Side-chain swaps in a nanobody against an Acidobacteriota MerR-type protein

The site on this HTH merR-type domain-containing protein from Acidobacteriota is largely helical, and it mixes acidic and basic side chains with nonpolar ones. A binder has to cover the nonpolar surface while finding partners for any charges it takes out of water.

Target sequence: MARRPHKGEGKRYYMISAVSQRFGVHPQTLRLYERDGLLKPSRTDGNTRMYTDEDLERLEIILNLTRNLGVNLAGVEIVLNMRQKMALMQDQMNAFMEFFLDQLGHKGVTREEVRERALARLPQRSLQVLLDRLAKGDDREE

Starting nanobody (VHH): DVQLQASGGGSVQAGGSLRLSCVASQNTKYIYLWGWYRQVPGSQRERVALIIDVNIYYAGSVEGRFTISRDNAKNSIYLQMNNLKPEDSAVYYCRARGFLDYWGQGTQVTVSS

Structure prediction before any mutation:
């Protein structure tokens, strides 16, 4: 089983050889990504790299950006950071929508009261502005 | 990898209090969402309380009675549950989300009238 995770103390880990085989990426490239800070695998007491499921998810994105979209490694770091901020904002909006719907189903609460309570829970505007700029700017020739 | 261990459940009479704890593994670098959910058999798992970055969200049914908190030094979140009602009886699950979504095994809370 080429992709079998290594088990230890209730954790699931993958060895560099398994990751290399699963994703079709040379181990030297995985080491480069670590050196550049794009991946941060854990180490065993014997200094062997151990990749988590979260590391593999990041690797898949790195490979898509480099191979399919031609993004350099500095750009990959930016995209990974922006992806996490966008996921955070999506989760905040989902939590806000659940609150808003809960208030609308509550008898005796006016629309004005719902609006005031909702405004107190809105996500930070600066993240939205940054995401809007990124979405518009990526299509420009530079 | 992140593993979550929930504890602190038990049986209590209505009006009582319980404090749930959830301890995460040492690898919490990418976690931005922490939360408590609950599930009654035959129903969907429902949100109870979330911390997303610096914002805290509560379900309307628990707001004012429950308090979620986080201790980053201990990689732990807590749920202080006051003025418990029979409707609060459920299995409580902790959640952590970063690049991936992690769930604890759950802890049973039973509130008798």

All structures and effects described here come from computation, not experiment. Residues are numbered sequentially along each chain, not by an antibody scheme. Every swap is made in the binder, on the best design so far, called the template.

(1) Y32E in CDR1 is combined with R97H in CDR3, and the modelled interface deteriorates. In the template, Tyr32 lies against target Ala87, Leu88 and Asp91 and hydrogen-bonds to Asp91, which also forms a salt bridge with binder Arg97. The variant cannot be placed reliably. Putting an acid near this aspartate while removing its positive partner is probably unfavorable, though the two effects cannot be separated.

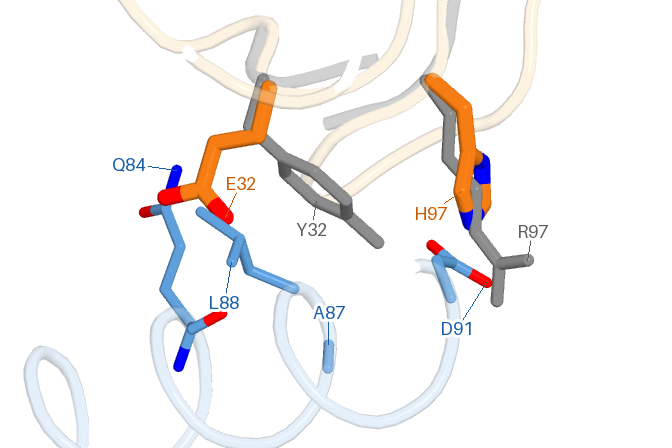
Y32E and R97H near target Ala87, Leu88 and Asp91, with old side chains in gray, new ones in orange and target residues in blue. Throughout, dashed lines are the polar contacts of just the one model drawn; the discussion ignores those that don't recur across predictions.

(2) Y57D, in CDR2, is predicted to destabilize the complex. Tyr57 rests on target Ala95 and hydrogen-bonds to the backbone of target Arg121, whereas the aspartate variant has no dependable pose. A short, charged side chain presumably covers this nonpolar spot poorly. The starting design remains the template.

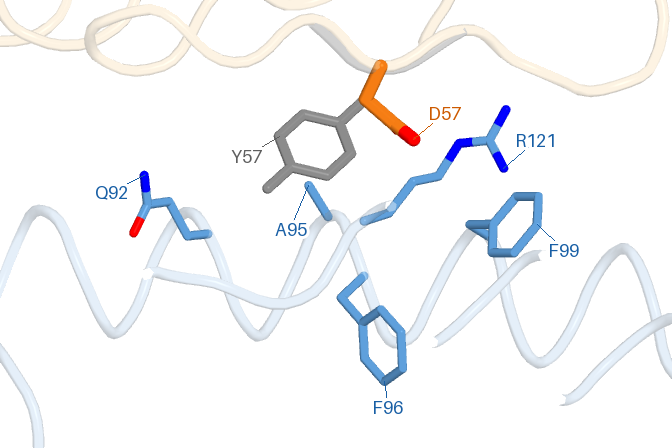
Y57D with target Ala95, Phe96, Phe99 and Arg121.

(3) With G98A in CDR3, the modelled interface improves. Glycine and alanine both only graze target Glu54, so local contacts do not explain the gain. Elsewhere, binder Tyr57 reaches target Phe99, the backbone of binder Leu100 hydrogen-bonds to target Glu54, and framework Glu63 trades a salt bridge with target Arg121 for a hydrogen bond to Gln103. The methyl group may act by shifting how the binder sits. This design becomes the template.

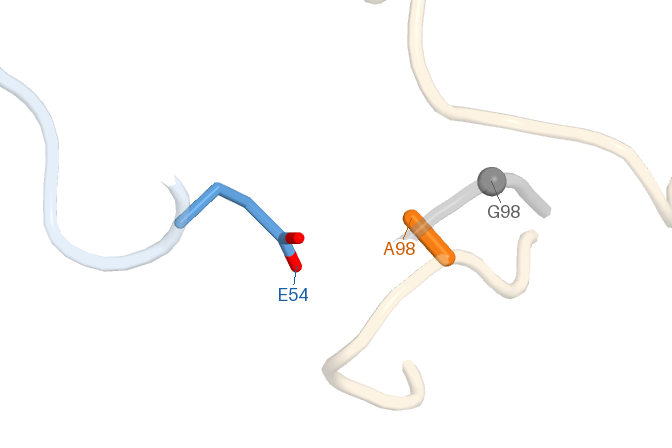
G98A beside target Glu54.

(4) A98N, at the same position, is predicted to destabilize the complex severely. Alanine has only a marginal contact with target Glu54 to lose, yet the asparagine variant yields no reliable pose. The loop may be unable to accommodate a larger, polar side chain here.

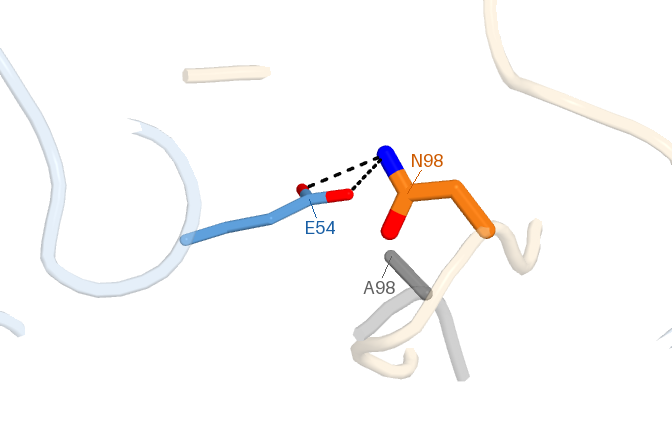
A98N beside target Glu54.

(5) Pairing I52L in CDR2 with R97M in CDR3 makes the modelled interface deteriorate sharply. Ile52 sits against target Asp91 and Gln92, with a hydrogen bond from its backbone to Gln92, and Arg97 pairs with Asp91. The new contacts are uncertain. Methionine cannot form a salt bridge, and leucine branches differently from isoleucine, so either swap could contribute.

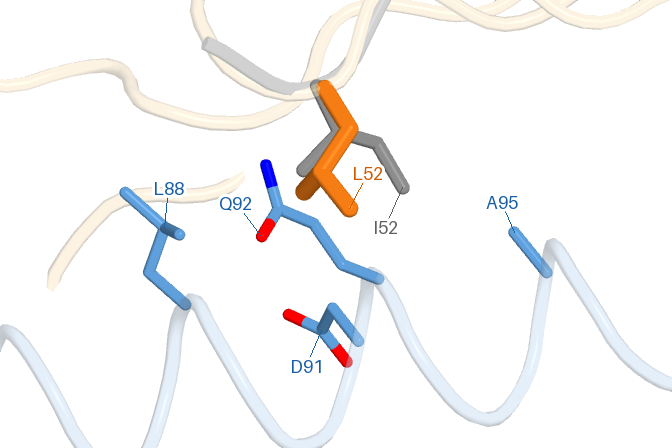
I52L with target Leu88, Asp91, Gln92 and Ala95.

(6) Y30R, in CDR1, gives a complex predicted to be less stable. In the current template, Tyr30 lies against target Lys40, Glu54 and Arg58, hydrogen-bonding to Asp55 and the Lys40 backbone. Arginine merely brushes target Gln84. Binder Lys29 also loses its packing against Lys40, and binder Leu100 its backbone bond to Glu54. A flexible cation seems a poor substitute for a ring between basic residues.

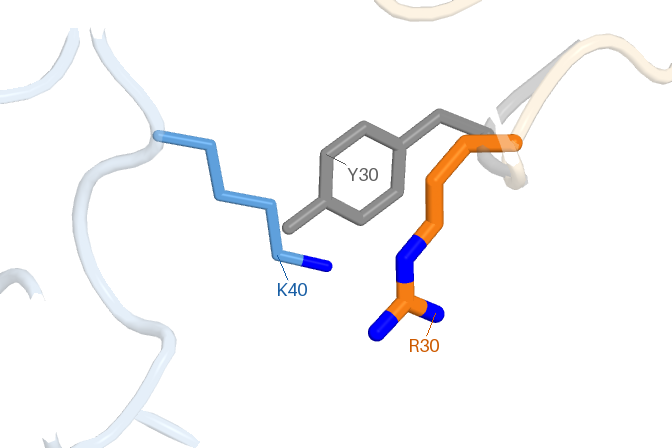
Y30R near target Lys40.

(7) Y30L places an aliphatic side chain at that position, and the modelled interface deteriorates. Leucine makes none of the tyrosine's contacts and scarcely reaches target Gln84, while binder Lys29 again stops packing against target Lys40. Since a neutral replacement also suffers, loss of the tyrosine's ring and hydroxyl is a likelier cause than charge alone.

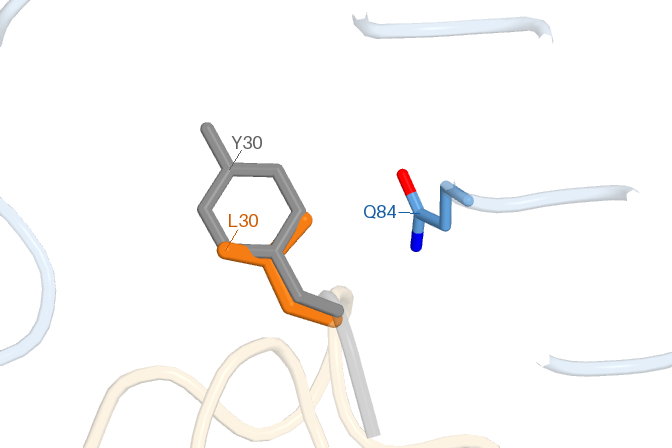
Y30L near target Gln84.

(8) Y57F in CDR2 and F99Y in CDR3 are together predicted to stabilize the complex. Binder residue 57 loses its hydroxyl and now contacts target Ala95 and Phe96 instead of Ala95 and Phe99. Binder residue 99 keeps its backbone hydrogen bond to target Glu54, while its packing changes from target Arg58 and Arg83 to Glu54, Glu57, Arg58 and Ile61, with a new hydrogen bond to Arg58. Each ring plausibly matches the polarity of its surroundings better, but neither can be credited alone. Both swaps enter the template.

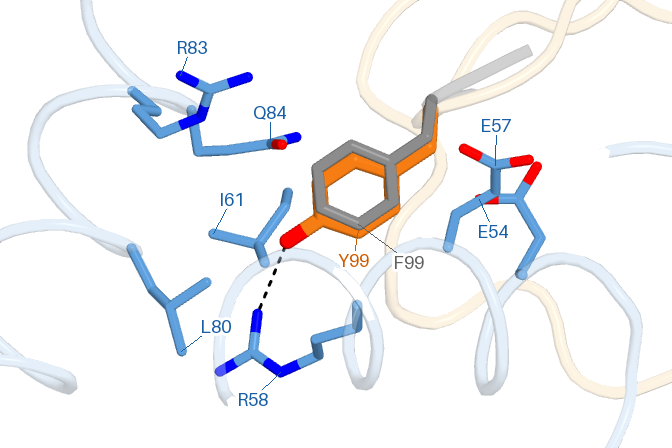
F99Y among target Glu54, Glu57, Arg58, Ile61 and Arg83.

(9) When CDR2 receives D53S and N55G, the modelled interface deteriorates greatly. Binder Asp53 leans on target Leu88, and binder Asn55 hardly meets target Gln92. The variant has no trustworthy pose, and these modest contacts do not explain so large a loss. An altered loop conformation is one possibility.

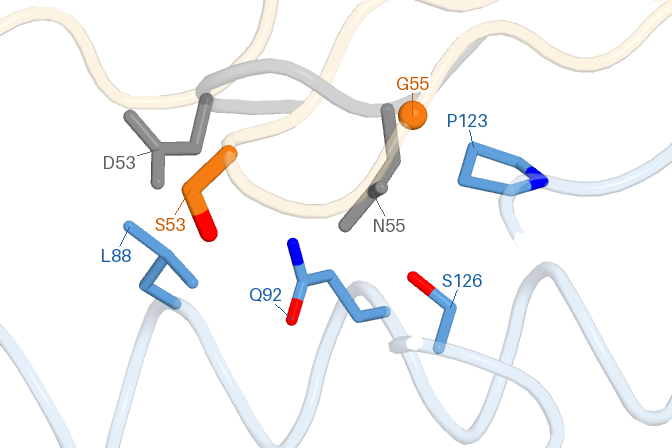
D53S and N55G with target Leu88, Gln92, Pro123 and Ser126.

(10) Y99S, in CDR3, is predicted to destabilize the complex. Serine keeps the backbone bond to target Glu54, adds another hydrogen bond to it and still touches target Glu57. However, the contacts with target Arg58 and Ile61 disappear, and binder Leu100 no longer packs against Glu57. The extra polar bond apparently does not make up for the reach of the tyrosine.

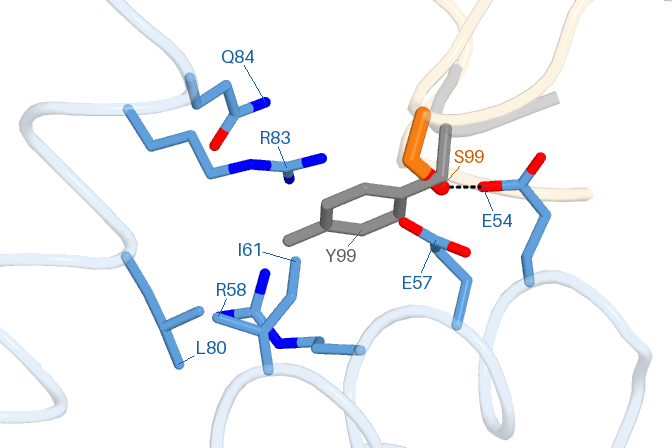
Y99S among target Glu54, Glu57, Arg58 and Ile61.

(11) A98G restores the original CDR3 glycine, and the modelled interface improves. Neither residue does more than skim target Glu54, and binder Leu100 loses its packing there, so the contacts offer no explanation. Alanine was preferred before Phe57 and Tyr99 were present, which suggests that the better small residue depends on the rest of the binder. The template now carries Gly98.

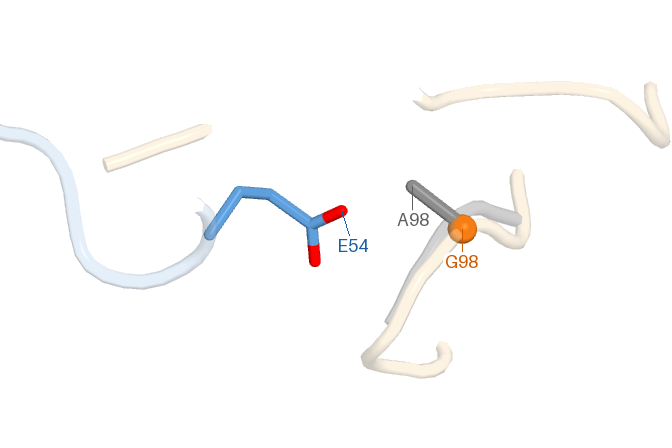
A98G beside target Glu54.

(12) A59S, in CDR2, leaves the modelled interface essentially unchanged. Alanine lies at the fringe of target Phe99 and Asp102, and serine adds only a glancing contact with Gln103. Binder Gln3 gains a hydrogen bond to the backbone of target Gly10, and binder Lys29 a salt bridge with target Asp55, without net benefit. The template keeps Ala59.

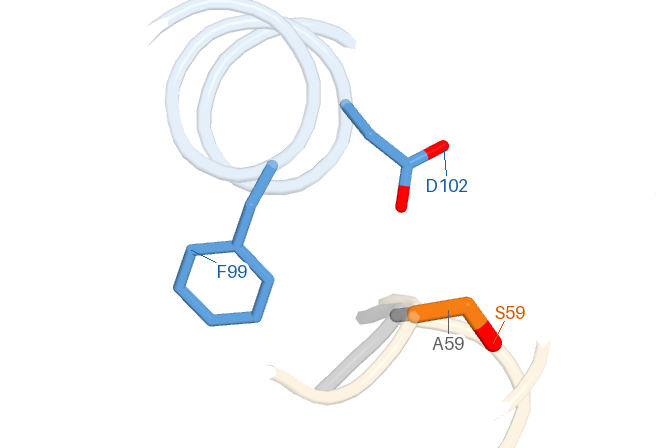
A59S near target Phe99 and Asp102.

(13) R97V and L100Y, both in CDR3, are predicted to destabilize the complex strongly. In the template, Arg97 pairs with target Asp91, while Leu100 rests against target Asp53 and Glu57 and bonds through its backbone to Glu54. No credible pose emerges for the variant. Valine cannot supply the charge and tyrosine may be too bulky, but their shares of the loss are unknown.

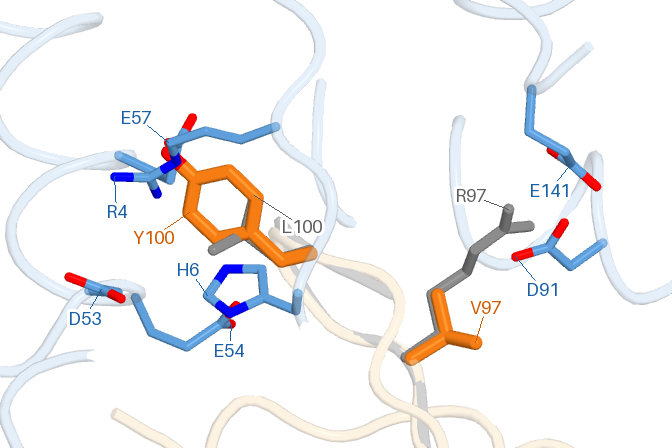
R97V and L100Y with target Asp53, Glu54, Glu57 and Asp91.

(14) With I52T in CDR2 and Y99F in CDR3, the modelled interface deteriorates steeply. Ile52 contacts target Asp91 and Gln92, and Tyr99 spans target Glu54, Glu57, Arg58, Ile61 and Gln84, hydrogen-bonding to Arg58. The variant's placement is uncertain. Threonine offers less nonpolar bulk, and phenylalanine lacks the hydroxyl. Earlier templates tolerate phenylalanine here, which casts suspicion on I52T without isolating it.

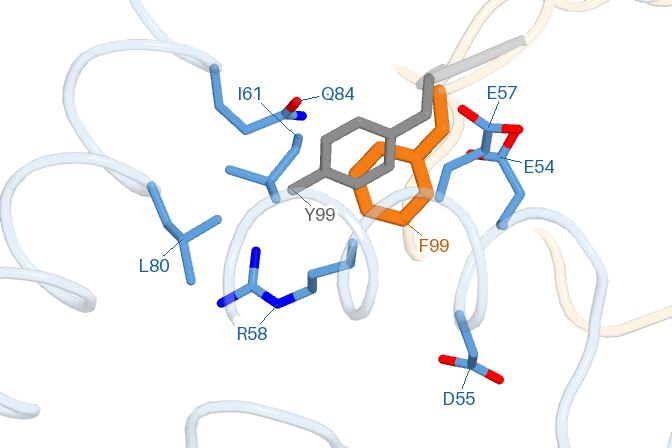
Y99F among target Glu54, Glu57, Arg58, Ile61 and Gln84.

(15) Y30N in CDR1 accompanies L100V in CDR3, and the predicted destabilization is large. Tyr30 now lies against target Arg58, and Leu100 against target Asp53 and Glu57. Both replacements are shorter and may fall short of these partners, although no reliable pose is available to confirm this. Neither swap is kept.

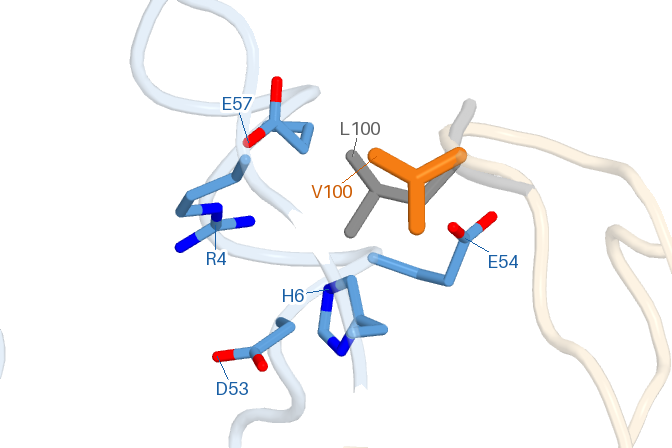
L100V with target Asp53, Glu54 and Glu57.

The best design overall is design 11, which differs from the start only by Y57F and F99Y. Its modelled interface is greatly improved over the starting one and is predicted with moderate confidence.

Final sequence: DVQLQASGGGSVQAGGSLRLSCVASQNTKYIYLWGWYRQVPGSQRERVALIIDVNIFYAGSVEGRFTISRDNAKNSIYLQMNNLKPEDSAVYYCRARGYLDYWGQGTQVTVSS

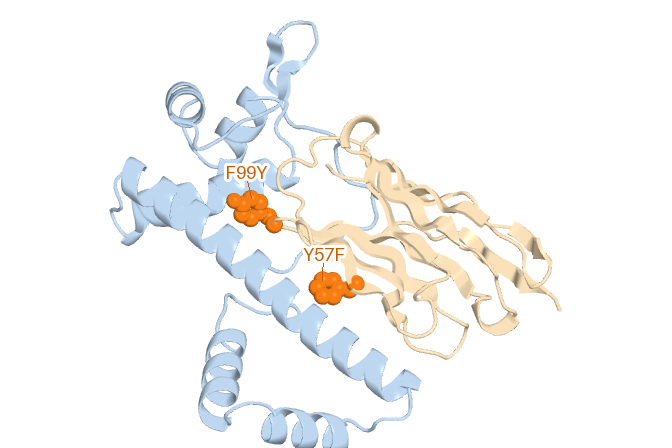
The final complex, with the target in pale blue, the binder in pale orange and side chains that differ from the start as orange spheres.

The predictions favor a binder that lays aromatic rings along the target's helices and meets its acids with arginines and hydrogen bonds. Around target Glu54 to Ile61, they favor tyrosine at binder positions 30 and 99, supported by Leu100 and Tyr102. Around target Asp91, they favor keeping binder Tyr32 as a hydrogen-bond donor, Ile52 for nonpolar packing and Arg97 for charge, although these three and Leu100 were changed only in paired swaps. The nonpolar patch of target Ala95, Phe96 and Phe99 suits a ring at binder position 57, phenylalanine in the best design, while framework Arg47 pairs with target Glu98 nearby.

Binder position 98 is best kept small, and position 59 tolerates alanine or serine. The predictions disfavor nonaromatic replacements at binder positions 30, 57 and 99, combinations that remove the charge of Arg97, and replacing binder Asp53 and Asn55 together with serine and glycine.